The residue to meet first is a phenylalanine on a strand of our target, the recombination regulator RecX from Peptostreptococcaceae. It offers a binder both an aromatic ring and a stretch of polar backbone.

The target sequence, possibly a single domain, was: MGIITKIEQQKRNDDRVNIYVDDKFFIAIFKELVYTFNLKKGNEINEEELKPILDDEMYIKAKNKALNILSHADQSEKKIKRKTIIRI

We began with this 87-residue minibinder: SDSKLLEALEKNLSPDEKRKVLEVLESFNLSDDVKKEVSELIKNAEEIKKMSDEELESLRSKLFKKFPNEDVSALNQIIFIIIYSSR

The predicted pose of the binder on its target:
Amino acid sequence: MGIITKIEQQKRNDDRVNIYVDDKFFIAIFKELVYTFNLKKGNEINEEELKPILDDEMYIKAKNKALNILSHADQSEKKIKRKTIIRI
Amino acid sequence: SDSKLLEALEKNLSPDEKRKVLEVLESFNLSDDVKKEVSELIKNAEEIKKMSDEELESLRSKLFKKFPNEDVSALNQIIFIIIYSSR
Repeated sequence: MGIITKIEQQKRNDDRVNIYVDDKFFIAIFKELVYTFNLKKGNEINEEELKPILDDEMYIKAKNKALNILSHADQSEKKIKRKTIIRI
Repeated sequence: SDSKLLEALEKNLSPDEKRKVLEVLESFNLSDDVKKEVSELIKNAEEIKKMSDEELESLRSKLFKKFPNEDVSALNQIIFIIIYSSR
């Protein structure tokens, strides 16, 4: 895949970082994953290493989306609606 | 529209690839413009699987210039799903 050339914190989201590979933006992930997977400038990143990182990113995003729905329901447990972009 | 995206998924991806792409789409709040780009990537999946590293870099550069970072992140994850299944 390539070499991590920059990891920078997002200005508007303290919990997220931008990962640059070969001097180009590649992905944005939660900052905690940088520590979990020990991502550093200069490290090579391959497809096999990327898979668990992206799996965890999607899990955290799904969890945060669910928590936000519960928060807007004002602690009501009668109907919690999951927002889904696409259903087949 | 979403029906055209679903059709592209069914026609061009394996069941495992489809499931993973749907997980990405559900985890992001993508605009219709980005969903249209996803459909194009999916329709070109066989070509993308055969791309060299240089061709893939060119594709990523075009997306980087066209879309904001969160949308590029989703698009690169979808490209990865397509490529990883072939490698």

Nothing here was measured at the bench: every structure and every verdict came from computational prediction.

That phenylalanine was target F25. The site took in the strand running from K24 to I29, nearby Q10 and R16, and a helical surface from E47 to K65. The binder laid its fifth helix across the strand and the helical surface, with its second and fourth helices on the flanks. A script chose the mutations, and each candidate was built from, and compared with, the best design so far, which I'll call the incumbent.

We start with E70→D, which was predicted to weaken the interaction. Binder E70 had hydrogen-bonded to target Q10 and formed salt bridges with R16 and K61. With aspartate, the complex could not be modelled reliably. The charge was unchanged, so the shorter reach was the likely problem.

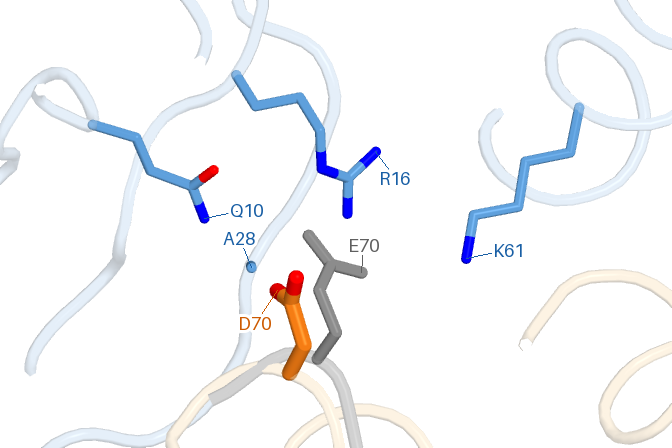
Binder E70→D near target Q10, R16 and K61, with the old side chain gray, the new one orange and target residues blue. Dashes in these pictures mark polar contacts in a single prediction; the text follows the consensus of the predictions, so the two can differ.

F80→W was evaluated next, and the computed call was unfavorable. Binder F80, on the fifth helix, had nestled among target L50, L54 and the side chains of E47 and K51. Tryptophan left the binder's placement uncertain, perhaps because its double ring was too bulky there.

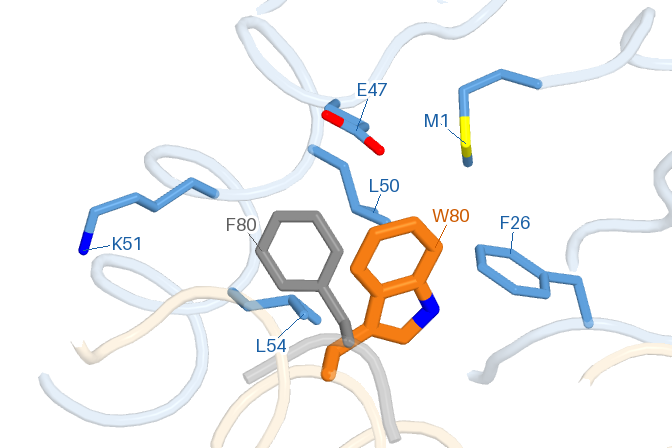
Binder F80→W among target E47, L50, K51 and L54.

For N69→E, predicted affinity was lower. Binder N69, early in the same helix, had rested against target F25, and the mutant gave no trustworthy complex. A negative charge may have been unwelcome beside that ring.

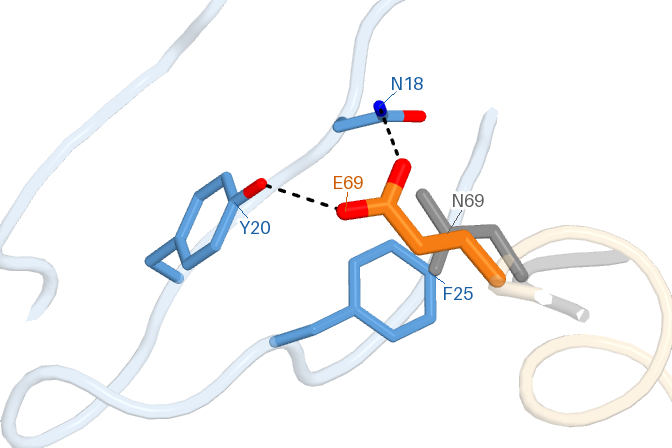
Binder N69→E beside target N18, Y20 and F25.

With L22→I, the modelled binder held the target about as firmly. On the second helix, L22 had touched target I88, whereas isoleucine found no lasting partner. Binder F28 also slipped off target K61. Apparently this arrangement could spare those contacts.

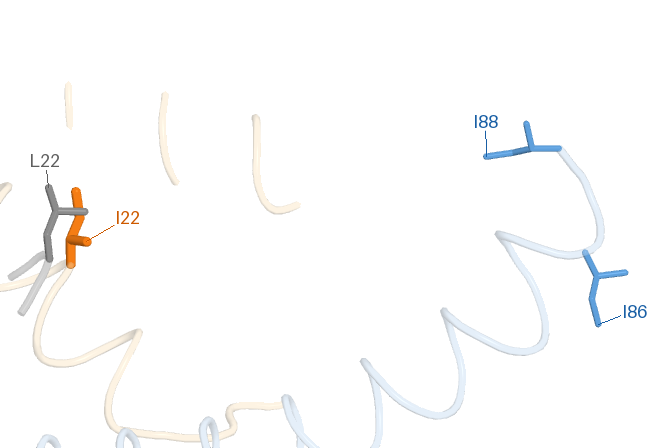
Binder L22→I near target I86 and I88.

L5→F/V72→A left the predicted interaction neither stronger nor weaker. Position 5, in the binder's first helix, stayed off the target, and alanine at 72 still met target F25, as valine had. Among several shifts elsewhere, binder E70 lost its bridge to target K61 and binder D53 approached the like-charged target E47, with no net effect.

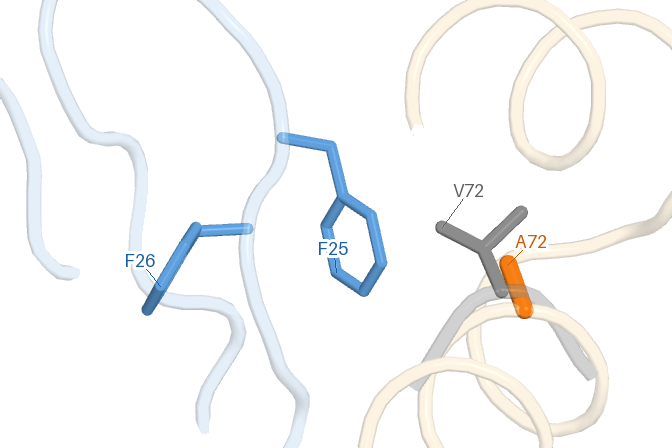
Binder V72→A beside target F25 and F26.

On K35→D, the computed verdict was unfavorable. Binder K35, in the third helix, had no regular contact with the target, yet reversing its charge left the docking uncertain. The contacts did not explain this one.

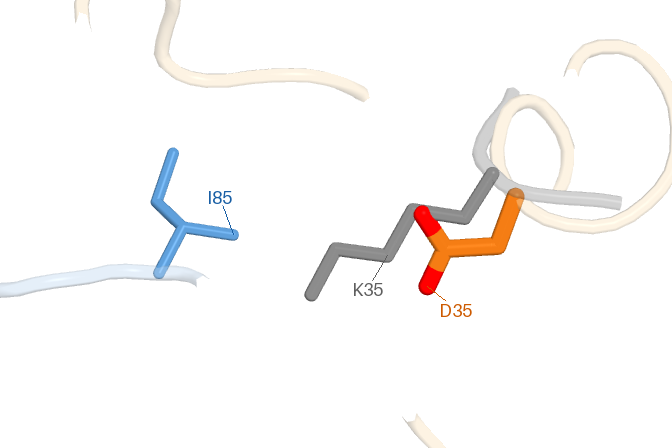
Binder K35→D, laid onto the earlier design's pose, near target I85.

N29→Y/F80→R had lower predicted affinity than the incumbent. Binder N29 had sat in a loop without a steady partner, while F80 had covered the target's leucines. No reliable complex emerged. I would suspect the charged arginine on that greasy surface, but the mutations were not separated.

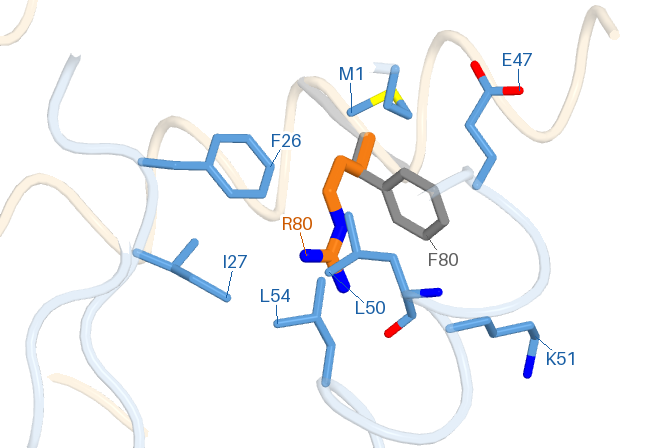
Binder F80→R, laid onto the earlier design's pose, among target F26, L50 and L54.

With F64→N, the binder was predicted to hold the target far more firmly. On the fourth helix, F64 had leaned against target F25; asparagine instead hydrogen-bonded to that residue's backbone. An exposed strand backbone has polar groups that a phenyl ring cannot satisfy, which plausibly explained the gain. Binder S61 stopped packing against target K24, and E70 gave up its bridge to target K61. This candidate became the incumbent.

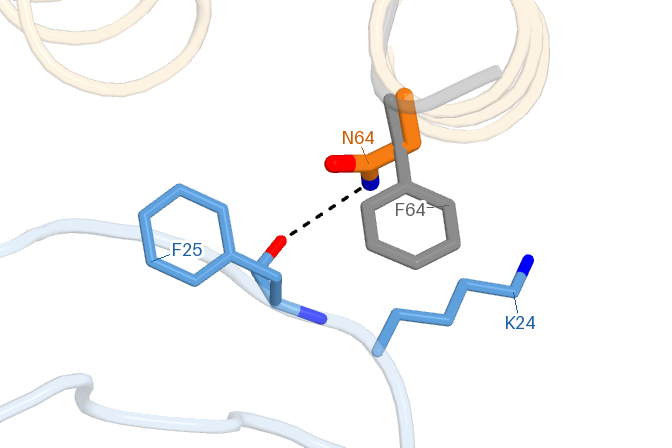
Binder F64→N beside target K24 and F25.

Relative to that design, Y84→K made the modelled interaction neither stronger nor weaker. Late in the fifth helix, binder Y84 now only grazed target E47, and lysine did the same. Opposite charges were close, but no salt bridge appeared.

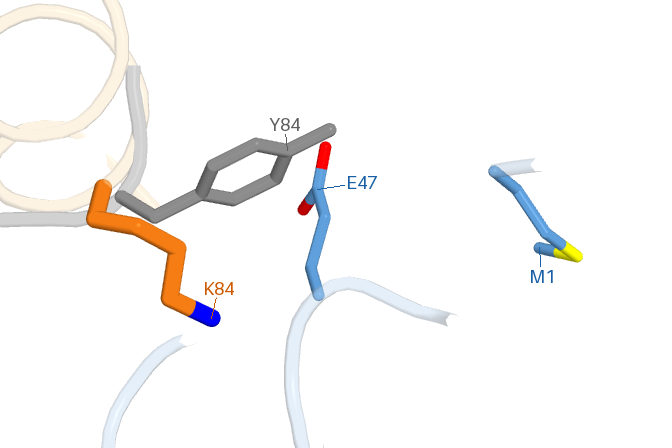
Binder Y84→K near target M1 and E47.

For N69→L/E70→R, the computed call was strongly unfavorable. Binder N69 had touched target F25, and E70 had engaged Q10 and R16; the double mutant could not be placed with confidence. Arginine facing target R16 suggested repulsion, though the leucine may have shared the blame.

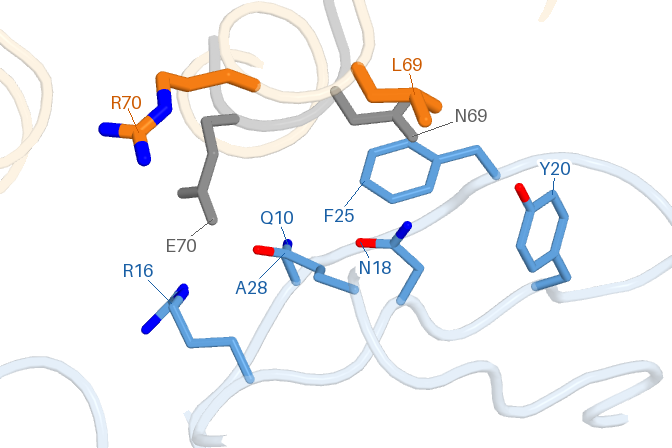
Binder N69→L/E70→R near target Q10, R16 and F25.

Predicted affinity for N76→G was far lower. Binder N76, midway along the fifth helix, had lain against target F26 and hydrogen-bonded to its backbone. Glycine gave no dependable complex. It has no side chain to do either job and tends to loosen helices, so both effects could have mattered.

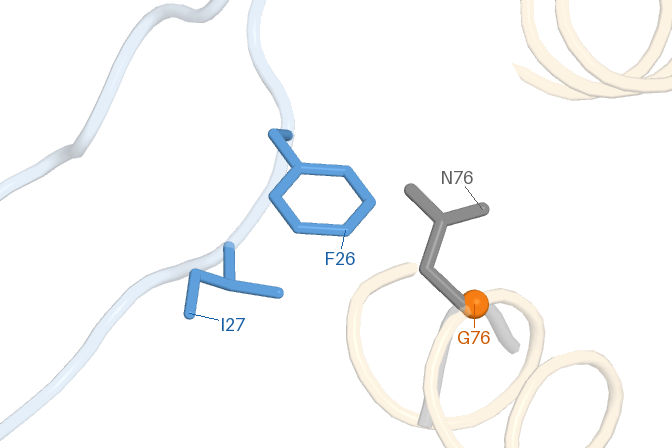
Binder N76→G, laid onto the earlier design's pose, beside target F26 and I27.

With Y84→N, the modelled hold was about as firm as before. Binder Y84 had brushed target E47, and asparagine brushed E47 and K51. Such light contact seemed to demand little of the side chain.

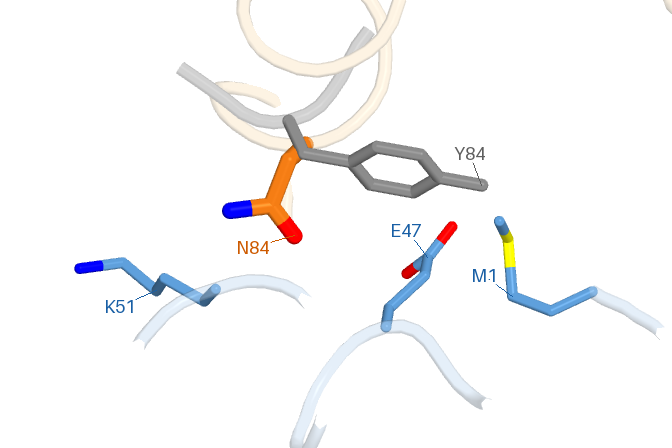
Binder Y84→N near target E47 and K51.

F28→Y strengthened the predicted interaction. In the loop after the binder's second helix, both rings lay against target K61. The added hydroxyl might have suited the charged surroundings, but no new hydrogen bond showed up, so the contacts left the gain unexplained. We carried Y28 forward alongside N64.

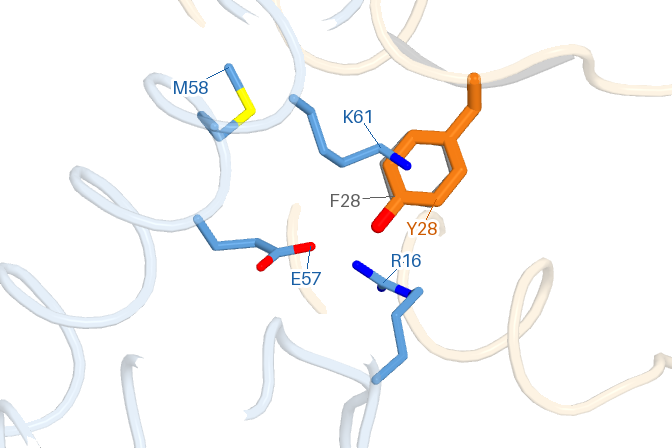
Binder F28→Y near target E57, M58 and K61.

Y84→K was evaluated again on this new incumbent, and the computed call was neutral. Tyrosine had been resting on target E47, while lysine only skimmed E47 and K51. Binder N64 added some packing against target F25, but the incumbent stood.

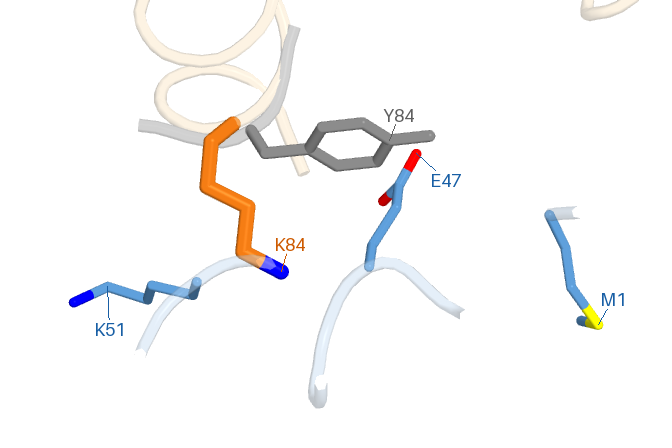
Binder Y84→K near target M1, E47 and K51.

For S73→N, expected affinity was lower. On the fifth helix, binder S73 had fitted against target F25, I27 and A28 and hydrogen-bonded to the A28 backbone. Asparagine kept all of that, but binder E70 lost target Q10 and R16, and binder S61 lost its hydrogen bond to target K24. The larger side chain probably nudged the helix and cost its neighbors their grip.

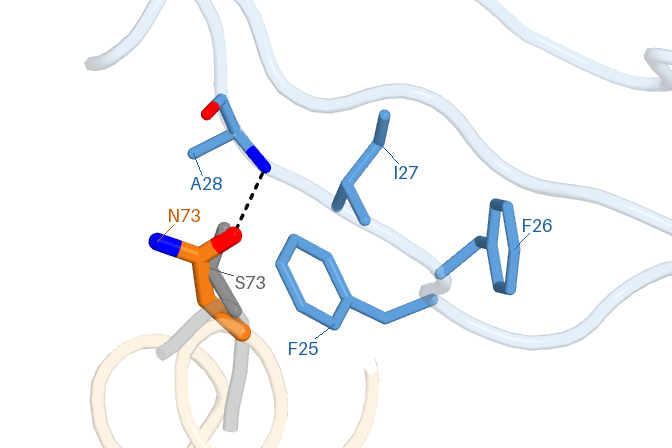
Binder S73→N against target F25, I27 and A28.

With N69→M/F80→Y, the binder was predicted to hold on far less firmly. Methionine still touched target F25, as asparagine had. Tyrosine at 80 kept target L50 and met F26, but lost E47, K51 and L54. Its hydroxyl may have pushed the ring out of place, although I cannot divide the loss between the mutations.

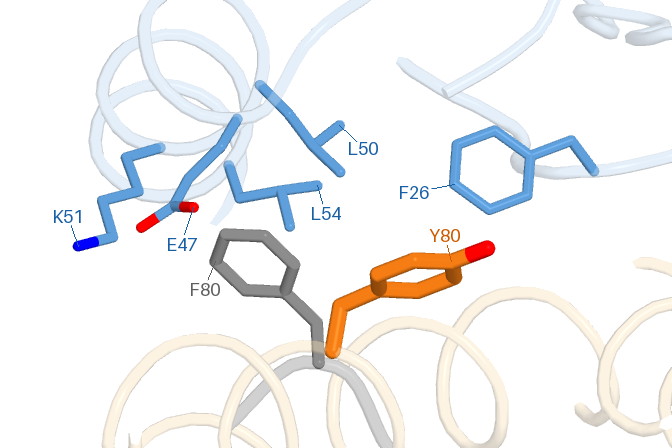
Binder F80→Y among target F26, L50 and L54.

F67→Y/Q77→W made the modelled interaction stronger. Position 67, in a binder loop, had no stable target contact before or after. On the fifth helix, Q77 had reached only target L54, whereas tryptophan spread across I27, L50, I53 and L54. Binder I81 also settled onto target L54, and S27 onto M58. Covering that hydrophobic patch was the likeliest explanation, though neither mutation was tried alone. Both joined the incumbent.

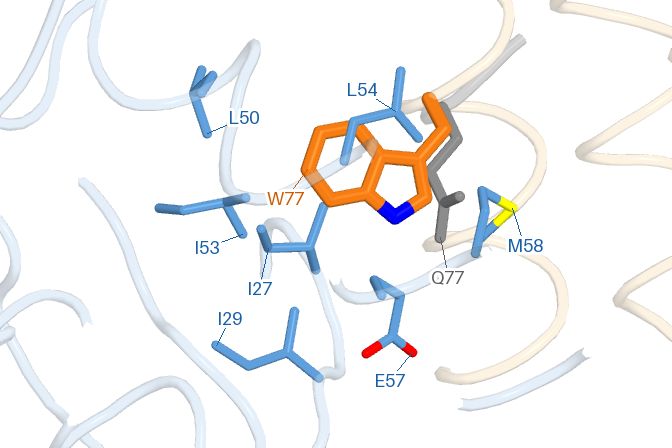
Binder Q77→W among target I27, L50, I53 and L54.

The computed call on W77→K was strongly unfavorable. Lysine kept target L54 and formed a salt bridge with target E57, but abandoned I27, L50 and I53. Binder I81 came off target L54, and E23 and S27 came off M58. The salt bridge seemed a poor trade for the buried ring, which supported a role for tryptophan in the previous gain.

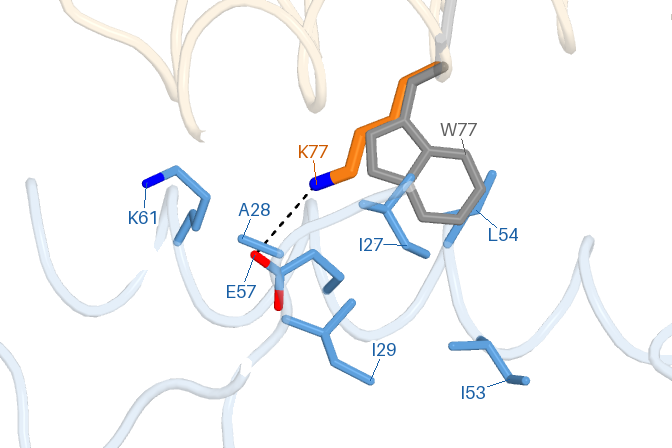
Binder W77→K near target I27, I53, L54 and E57.

For E70→K, predicted affinity was far lower. Binder E70 had been holding target Q10 and R16, and with lysine no credible complex formed in the model. As with arginine earlier, a positive charge probably sat badly opposite R16.

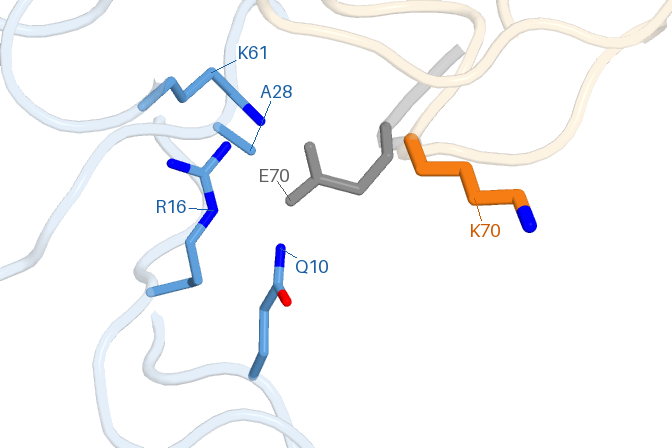
Binder E70→K, laid onto the earlier design's pose, near target Q10, R16 and K61.

That left F28→Y/F64→N/F67→Y/Q77→W as the best design overall, with a confidently modelled interface and much stronger predicted binding than the start. Its sequence was: SDSKLLEALEKNLSPDEKRKVLEVLESYNLSDDVKKEVSELIKNAEEIKKMSDEELESLRSKLNKKYPNEDVSALNWIIFIIIYSSR

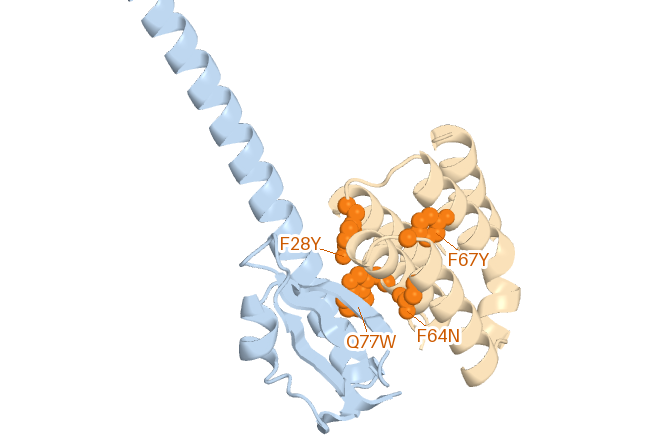
The final complex, with the target pale blue, the binder pale orange and side chains that differ from the start as orange spheres.

So what did this target want? Along its strand, the predictions favored compact polar side chains that hydrogen-bond to backbone: binder N64 to target F25, N76 to F26, and S73 to A28. Glycine at 76 and the larger asparagine at 73 were both unfavorable. Binder N69, against the F25 ring, was best left alone, though only its change to glutamate was tested singly. At binder 70 they favored glutamate, apparently for both its charge and its reach to target Q10 and R16, over aspartate or a positive residue.

On the hydrophobic patch around target I27, L50, I53 and L54, the predictions favored aromatic rings of the appropriate size: tryptophan at binder 77 and phenylalanine at 80. Lysine at 77 was costly despite its salt bridge, and every candidate that replaced F80 fared worse. On the flank, they preferred tyrosine at binder 28, against target K61, and disfavored aspartate at 35 for reasons that stayed unclear. Binder positions 22, 72 and 84 tolerated the changes tried. Above all, the predictions favored keeping the strand's backbone hydrogen-bonded and the greasy patch beside it covered.